Antibody design against ubiquitin from Halobacillus salinus

The target is a protein annotated as ubiquitin from Halobacillus salinus, possibly a single domain of it, with this sequence: MYIQVTVDLKHYNQDEIDLRLSDHTTISRLIDLAFQVQEVANKPRDGGWVKIANKRIVCNGSDTLESGGVTSGDRIEIL

The binder is an antibody Fv that starts from these heavy and light chains: VH: EVQLQQSGTVLARPGTSVKMSCKASGYVFTSGNMHWVKQRPGQGLEWIGSILPSYGIANYKQKFKGKAKLTAVTSASTAYMEVNSLTNEDSAVYYCTRSDDGSPGAYWGQGTLVTVSA VL: DIQMTQTTSSLSASLGDRVTIGCRASQDIRNYLNWYQQKPDGAVRLLIYYASNLQSGVPSRFSGSGSGTHFSLTISNLEQEDIGTYFCHQGWSTPRTFGSGTKLEIK

The site combines a polar loop from Asn13 to Glu16, strand residues Ile17 and Leu19, helical residues Arg29, Leu33, Gln36, Val37 and Gln38, and a loop from Glu39 to Asn42. Binder residues are always marked heavy or light, and all others belong to the target. Numbering is sequential along each chain and follows no antibody scheme.

All structures and outcomes here are model predictions, and none comes from experiment. Each round modifies the template, the best design up to that point.

Round 1 changes light serine 93 to glycine. The serine, in CDR-L3, rests against target Asn13. Predicted binding holds steady, and the template is kept. Glycine only grazes Asn13 and Gln14, which suggests that the serine's packing contributes little.

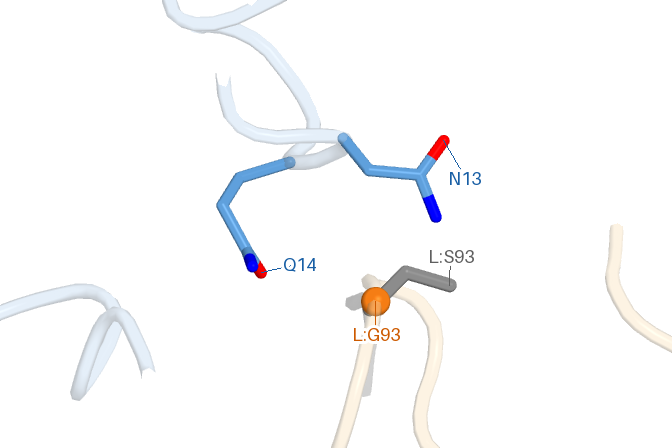
Light serine 93 to glycine beside Asn13 and Gln14, with the old side chain in gray, the new in orange and target residues in blue. Here and below, any dashes link polar atoms that lie close in one sampled model; the text follows the consensus of the predictions, so the two can differ.

Round 2 changes heavy isoleucine 57 to proline. This CDR-H2 residue lies on a hydrophobic patch formed by Leu19, Leu33 and Val37. We'd expect the variant to bind more weakly than the template, and it is dropped. No reliable pose emerges, so any explanation is tentative, but proline offers less nonpolar reach and may distort the loop's backbone.

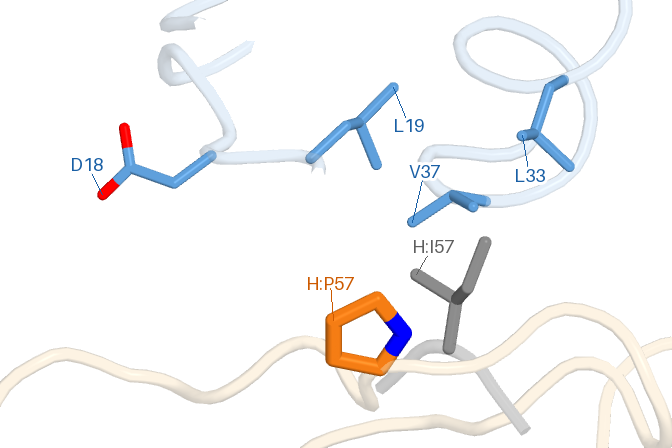
Heavy isoleucine 57 to proline, with target Leu19, Leu33 and Val37.

Round 3 changes heavy asparagine 59 to tyrosine, also in CDR-H2. The asparagine touches Gln38 and hydrogen-bonds to it. Engagement with the target is predicted to strengthen, and this variant becomes the template. Tyrosine hydrogen-bonds to Asp15 and packs against both Asp15 and Gln38, while light Thr94 picks up a bond to Gln38. Spanning the target's loop and helix with one ring probably outweighs the losses, which include heavy Ser99's bond to Glu39 and heavy Ile57's contact with Leu33.

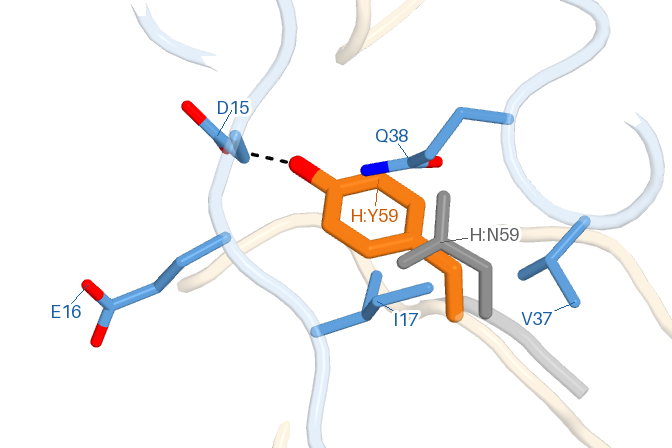
Heavy asparagine 59 to tyrosine, with target Asp15, Ile17 and Gln38.

Round 4 changes light arginine 96 to glutamate. From CDR-L3, the arginine hydrogen-bonds to Gln14 and the backbone of Gln38 and Glu39. With this substitution, modelled affinity falls sharply, so the arginine stays. The variant cannot be placed on the target with confidence. Glutamate cannot donate hydrogen bonds to backbone carbonyls, and its charge may also be unwelcome near Glu39.

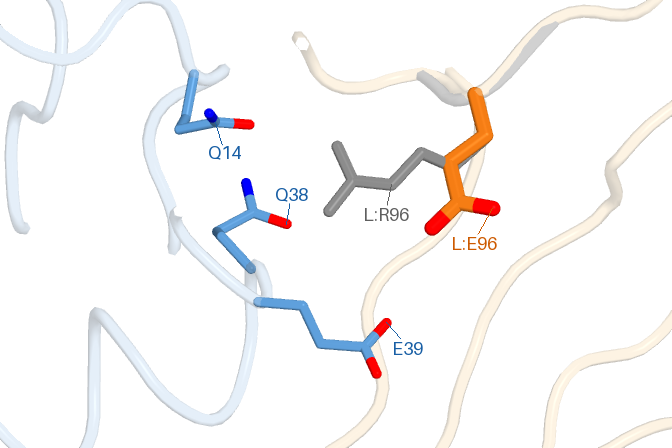
Light arginine 96 to glutamate, with target Gln14, Gln38 and Glu39.

Round 5 combines heavy serine 50 to leucine, light tyrosine 32 to phenylalanine and light arginine 96 to tyrosine. The serine skims Val37, the tyrosine lies against Ala41, and the arginine holds Gln14 and the nearby backbone. In the predictions this looks like a much worse binder than the template, and it is set aside. Its pose is uncertain. Losing the arginine is a plausible cause given round 4, though the other substitutions may contribute.

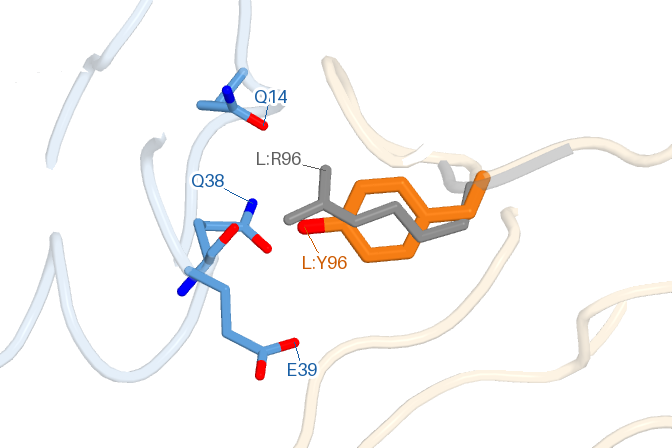
Light arginine 96 to tyrosine, with target Gln14, Gln38 and Glu39.

Round 6 changes heavy glycine 102 to leucine, at a CDR-H3 position with no consistent target contact. The predicted verdict is weaker binding, and the template stands. Leucine finds no lasting contact either, although light Trp92 now touches Asn13. The contacts do not explain the decline.

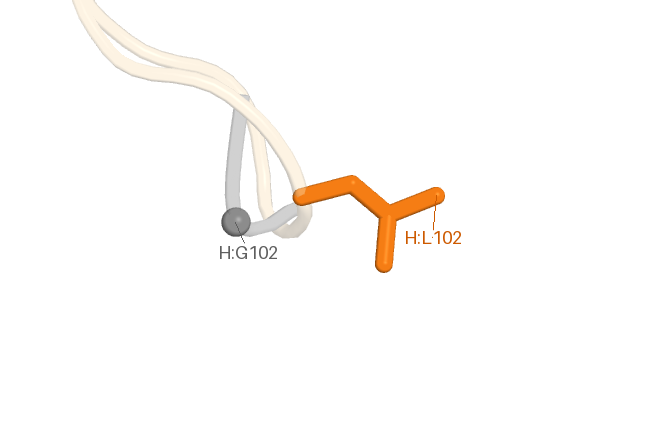
Heavy glycine 102 to leucine, with no target residue near enough to show.

Round 7 changes the neighbouring heavy serine 103 to glycine. This serine also has no regular partner on the target. We'd expect binding on par with the template's, so the substitution is not adopted. Glycine likewise stays clear of the target, and the contact with Asn13 merely passes from light Ser93 to light Trp92.

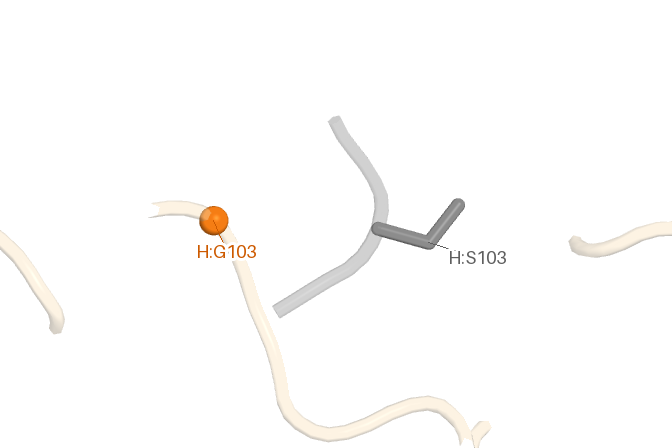
Heavy serine 103 to glycine, with no target residue in drawing range.

Round 8 changes heavy aspartate 101 to glycine, heavy glycine 102 to leucine and heavy serine 103 to glycine. None of the original residues touches the target consistently. Modelled engagement intensifies greatly, and all three substitutions enter the template. Heavy Leu102 now packs against Ala41, the backbone of heavy Gly103 hydrogen-bonds to Glu39, and heavy Gly101 brushes that glutamate. Heavy Ser99 recovers its bond to Glu39, while light Arg96 loses its bond to Gln14.

Neither the leucine nor the glycine at heavy 103 helps alone. Removing the aspartate may relieve repulsion from Glu39 and let the loop approach, but that substitution is never tested separately, so the gain belongs to the set.

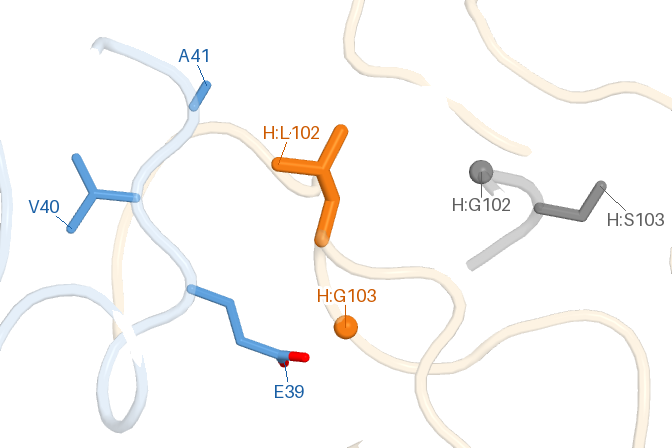
Heavy glycine 102 to leucine and serine 103 to glycine, with target Glu39, Val40 and Ala41.

Round 9 changes heavy tyrosine 59 to arginine. In this template the tyrosine bonds to Asp15 and lies against Asp15, Ile17 and Gln38. With arginine here, predicted affinity drops steeply, and tyrosine is retained. Arginine contacts Ile17 and Val37 and bonds to Gln38, but forms no salt bridge with Asp15. Light Thr94 also loses bonds to Gln38 and the Asp15 backbone. The flat ring and its hydroxyl seem to suit this spot better than an opposite charge does.

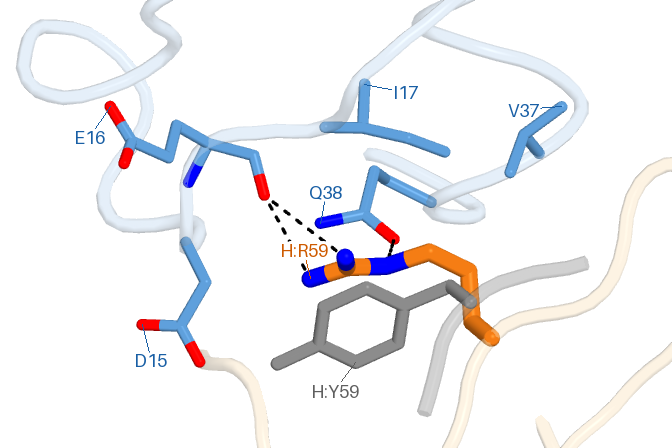
Heavy tyrosine 59 to arginine, with target Asp15, Ile17, Val37 and Gln38.

Round 10 changes heavy glycine 32 to serine, in CDR-H1, where the glycine has no persistent target contact. The variant looks like a better binder in the model and becomes the template. Serine makes no steady contact either. Light Arg96 regains its bond to Gln14, and heavy Gly103 loses its bond to Glu39. The effect appears indirect, perhaps from steadying the loop that carries heavy Asn33, but the contacts leave the reason open.

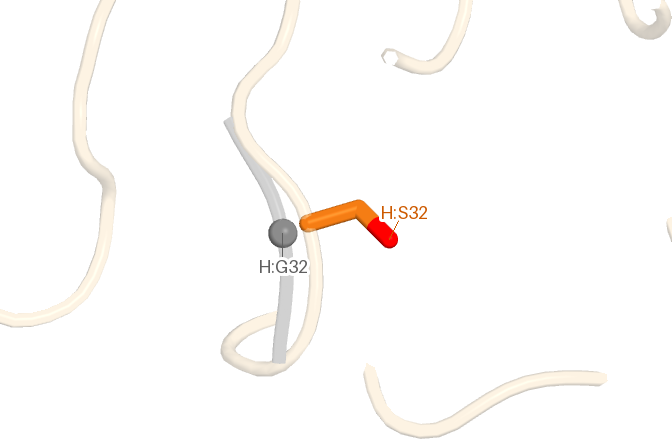
Heavy glycine 32 to serine, with no target residue close enough to appear.

Round 11 combines heavy histidine 35 to asparagine, heavy tyrosine 59 to valine and light threonine 94 to histidine. The original histidine bonds to Glu39, the tyrosine spans Asp15, Ile17 and Gln38, and the threonine bonds to Gln14, Gln38 and the Asp15 backbone. Computed binding worsens severely, and none is kept. Heavy Asn35 and heavy Val59 make only glancing contacts, probably because they are shorter. Light His94 still bonds to Gln14 and Gln38 but releases Asp15. The loss cannot be assigned to any one substitution.

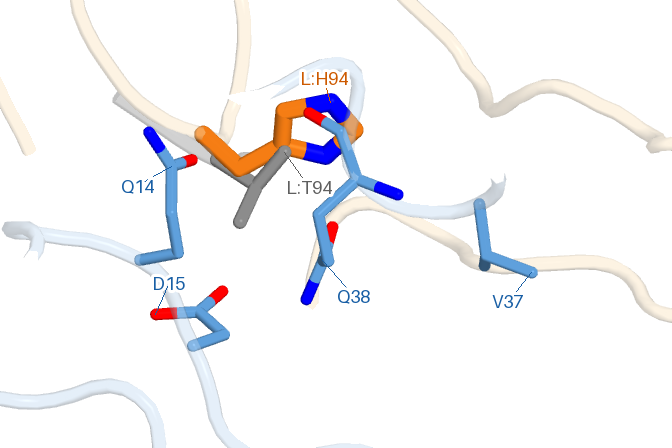
Light threonine 94 to histidine, with target Gln14, Asp15 and Gln38.

Round 12 changes heavy glycine 101 to arginine. The glycine just brushes Glu39. We'd expect binding similar to the template's, and glycine stays. Arginine does not settle against Glu39 or any other target residue, and light Arg96's bond to Gln14 lapses. Tolerance of so large a residue suggests that round 8 owes more to losing the aspartate than to having glycine at this position.

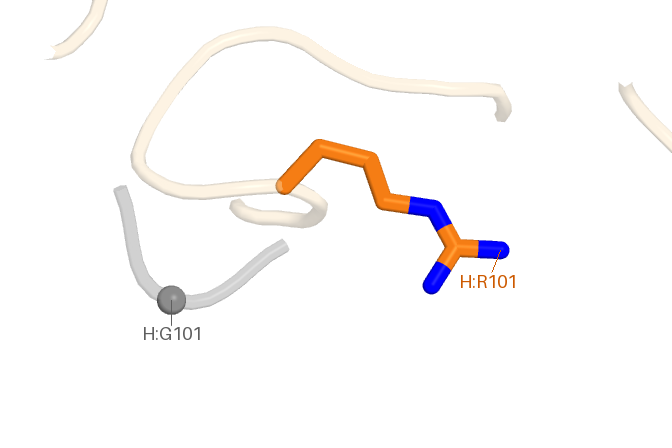
Heavy glycine 101 to arginine, with no target residue nearby to draw.

Round 13 changes heavy histidine 35 to tyrosine, replacing a hydrogen-bond partner of Glu39. Engagement is predicted to fade markedly, so histidine remains. Tyrosine also bonds to Glu39, and the contacts do not account for the loss. This position usually sits close to the junction of the heavy and light domains, where a longer ring may fit poorly.

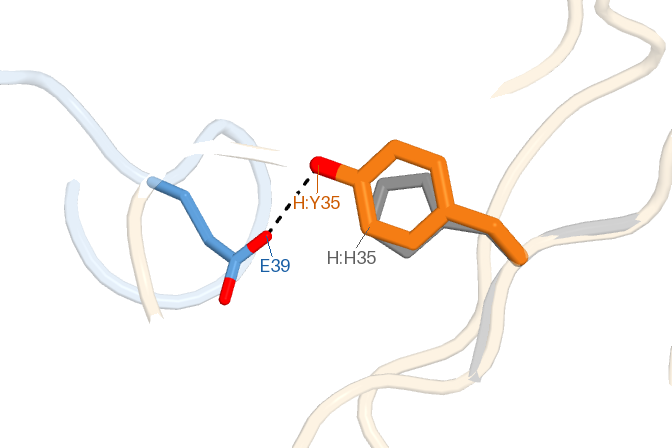
Heavy histidine 35 to tyrosine, with target Glu39.

Round 14 combines heavy tyrosine 59 to phenylalanine, heavy serine 99 to alanine and heavy leucine 102 to phenylalanine. The tyrosine bonds to Asp15, the serine bonds to Glu39, and the leucine covers Ala41. With these substitutions, affinity is expected to decrease substantially, and the template is unchanged. Heavy Phe59 preserves the packing but cannot bond to Asp15, while heavy Ala99 and heavy Phe102 only skim Glu39. Removing hydroxyls from beside acidic groups is probably costly, but cannot be separated from the lost Ala41 contact.

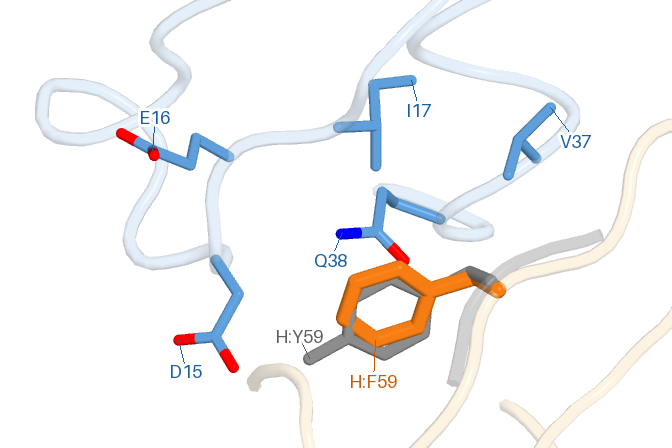
Heavy tyrosine 59 to phenylalanine, with target Asp15, Ile17 and Gln38.

Round 15 combines heavy leucine 102 to tyrosine, light tyrosine 32 to threonine and light proline 95 to asparagine. The leucine and tyrosine both rest on Ala41, and the proline grazes Asp15. As modelled, this looks like a far poorer binder and is discarded. None of the new residues makes a firm contact, and light Trp92 also leaves Ala41. Losing the nonpolar cover over that alanine is a likely contributor, and replacing the proline may reshape CDR-L3.

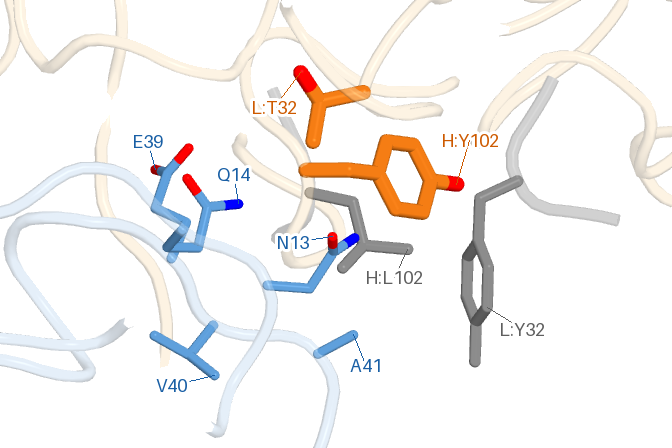
Heavy leucine 102 to tyrosine and light tyrosine 32 to threonine, with target Asn13, Gln14, Glu39 and Ala41.

Round 16 combines heavy asparagine 33 to tyrosine, heavy leucine 52 to tryptophan and light proline 95 to asparagine. Heavy Asn33 bonds to the backbone of Gln36 and Val37 and touches Glu39, heavy Leu52 lies against Gln36 and Val37, and light Pro95 skims Asp15. The computed verdict is much weaker binding, so the template holds. No dependable pose is found. Large rings may crowd the end of the target helix, although the proline substitution could share responsibility.

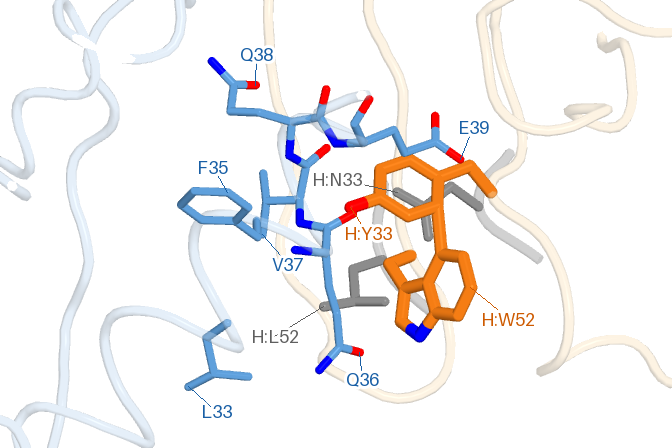
Heavy asparagine 33 to tyrosine and leucine 52 to tryptophan, with target Gln36, Val37 and Glu39.

Round 17 changes light tyrosine 32 to tryptophan, at the CDR-L1 position that meets Ala41. We'd expect weaker binding than the template's, and tyrosine is kept. Tryptophan still packs against Ala41, but light Trp92 no longer does. Bonds from light Ser93 to the Asn13 backbone and from light Arg96 to Gln14 also disappear. The larger ring seems to take its contact at the expense of its neighbours.

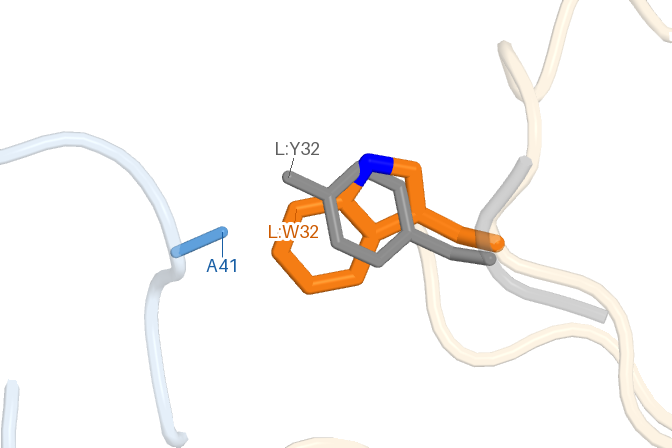
Light tyrosine 32 to tryptophan, with target Ala41.

Round 18 combines heavy alanine 106 to aspartate, light tryptophan 92 to tyrosine and light arginine 96 to glutamine. The alanine has no stable target contact. The tryptophan touches Asn13 and Ala41 and bonds to Gln14 through its backbone, while the arginine holds Gln14 and the backbone of Gln38 and Glu39. Predicted engagement fades sharply, and nothing is carried forward. The pose is again unresolved, as in every variant lacking light Arg96, though the individual effects remain unknown.

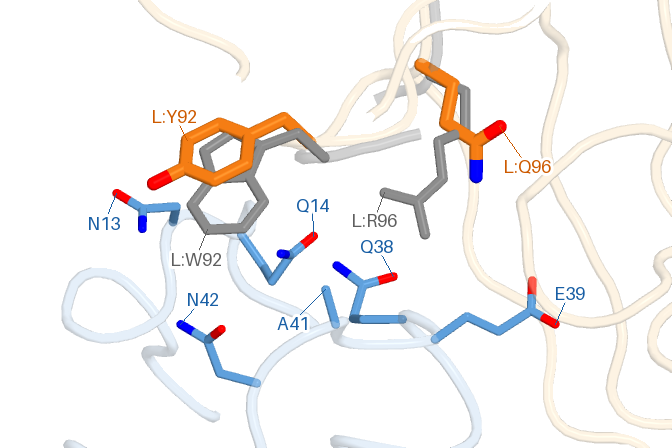
Light tryptophan 92 to tyrosine and arginine 96 to glutamine, with target Asn13, Gln14, Gln38, Glu39 and Ala41.

The best design overall is the template from round 10, with these sequences: VH: EVQLQQSGTVLARPGTSVKMSCKASGYVFTSSNMHWVKQRPGQGLEWIGSILPSYGIAYYKQKFKGKAKLTAVTSASTAYMEVNSLTNEDSAVYYCTRSDGLGPGAYWGQGTLVTVSA VL: DIQMTQTTSSLSASLGDRVTIGCRASQDIRNYLNWYQQKPDGAVRLLIYYASNLQSGVPSRFSGSGSGTHFSLTISNLEQEDIGTYFCHQGWSTPRTFGSGTKLEIK

It carries heavy Ser32, Tyr59, Gly101, Leu102 and Gly103, with an unchanged light chain. It is predicted to bind far better than the starting design, and its interface is modelled with confidence.

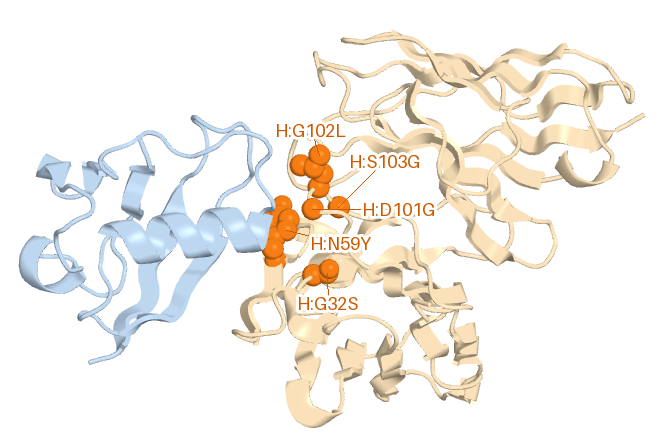
The final complex, with the target in pale blue, the binder in pale orange and side chains that differ from the start as orange spheres.

The predictions favor a binder that supplies well-fitted hydrogen-bond donors to the polar center of this site. Light Arg96 holds the backbone of Gln38 and Glu39, heavy Asn33 holds that of Gln36 and Val37, and heavy His35 and Ser99 meet Glu39. Heavy 59 is best as tyrosine, with a hydroxyl for Asp15 and a ring for Ile17 and Gln38. Beside it, light Thr94 ties together Gln14, Asp15 and Gln38.

Around this center, the favored contacts are largely nonpolar. Heavy Leu52, Tyr55 and Ile57 cover the Leu19, Leu33 and Val37 patch, with heavy Tyr55 also bonding to Arg29. Light Tyr32, light Trp92 and heavy Leu102 enclose Ala41, although the leucine is favored only as part of the remodelled CDR-H3. Serine is preferred to glycine at heavy 32, while heavy 101 and light 93 show some tolerance.

The predictions argue against replacing light Arg96, putting proline at heavy 57, or enlarging the rings at heavy 35 and light 32. Acidic side chains near Glu39 also look best avoided, yet adding arginine at heavy 59 or 101 brings no predicted gain. This target appears to reward donors of the right length and placement more than added charge or bulk.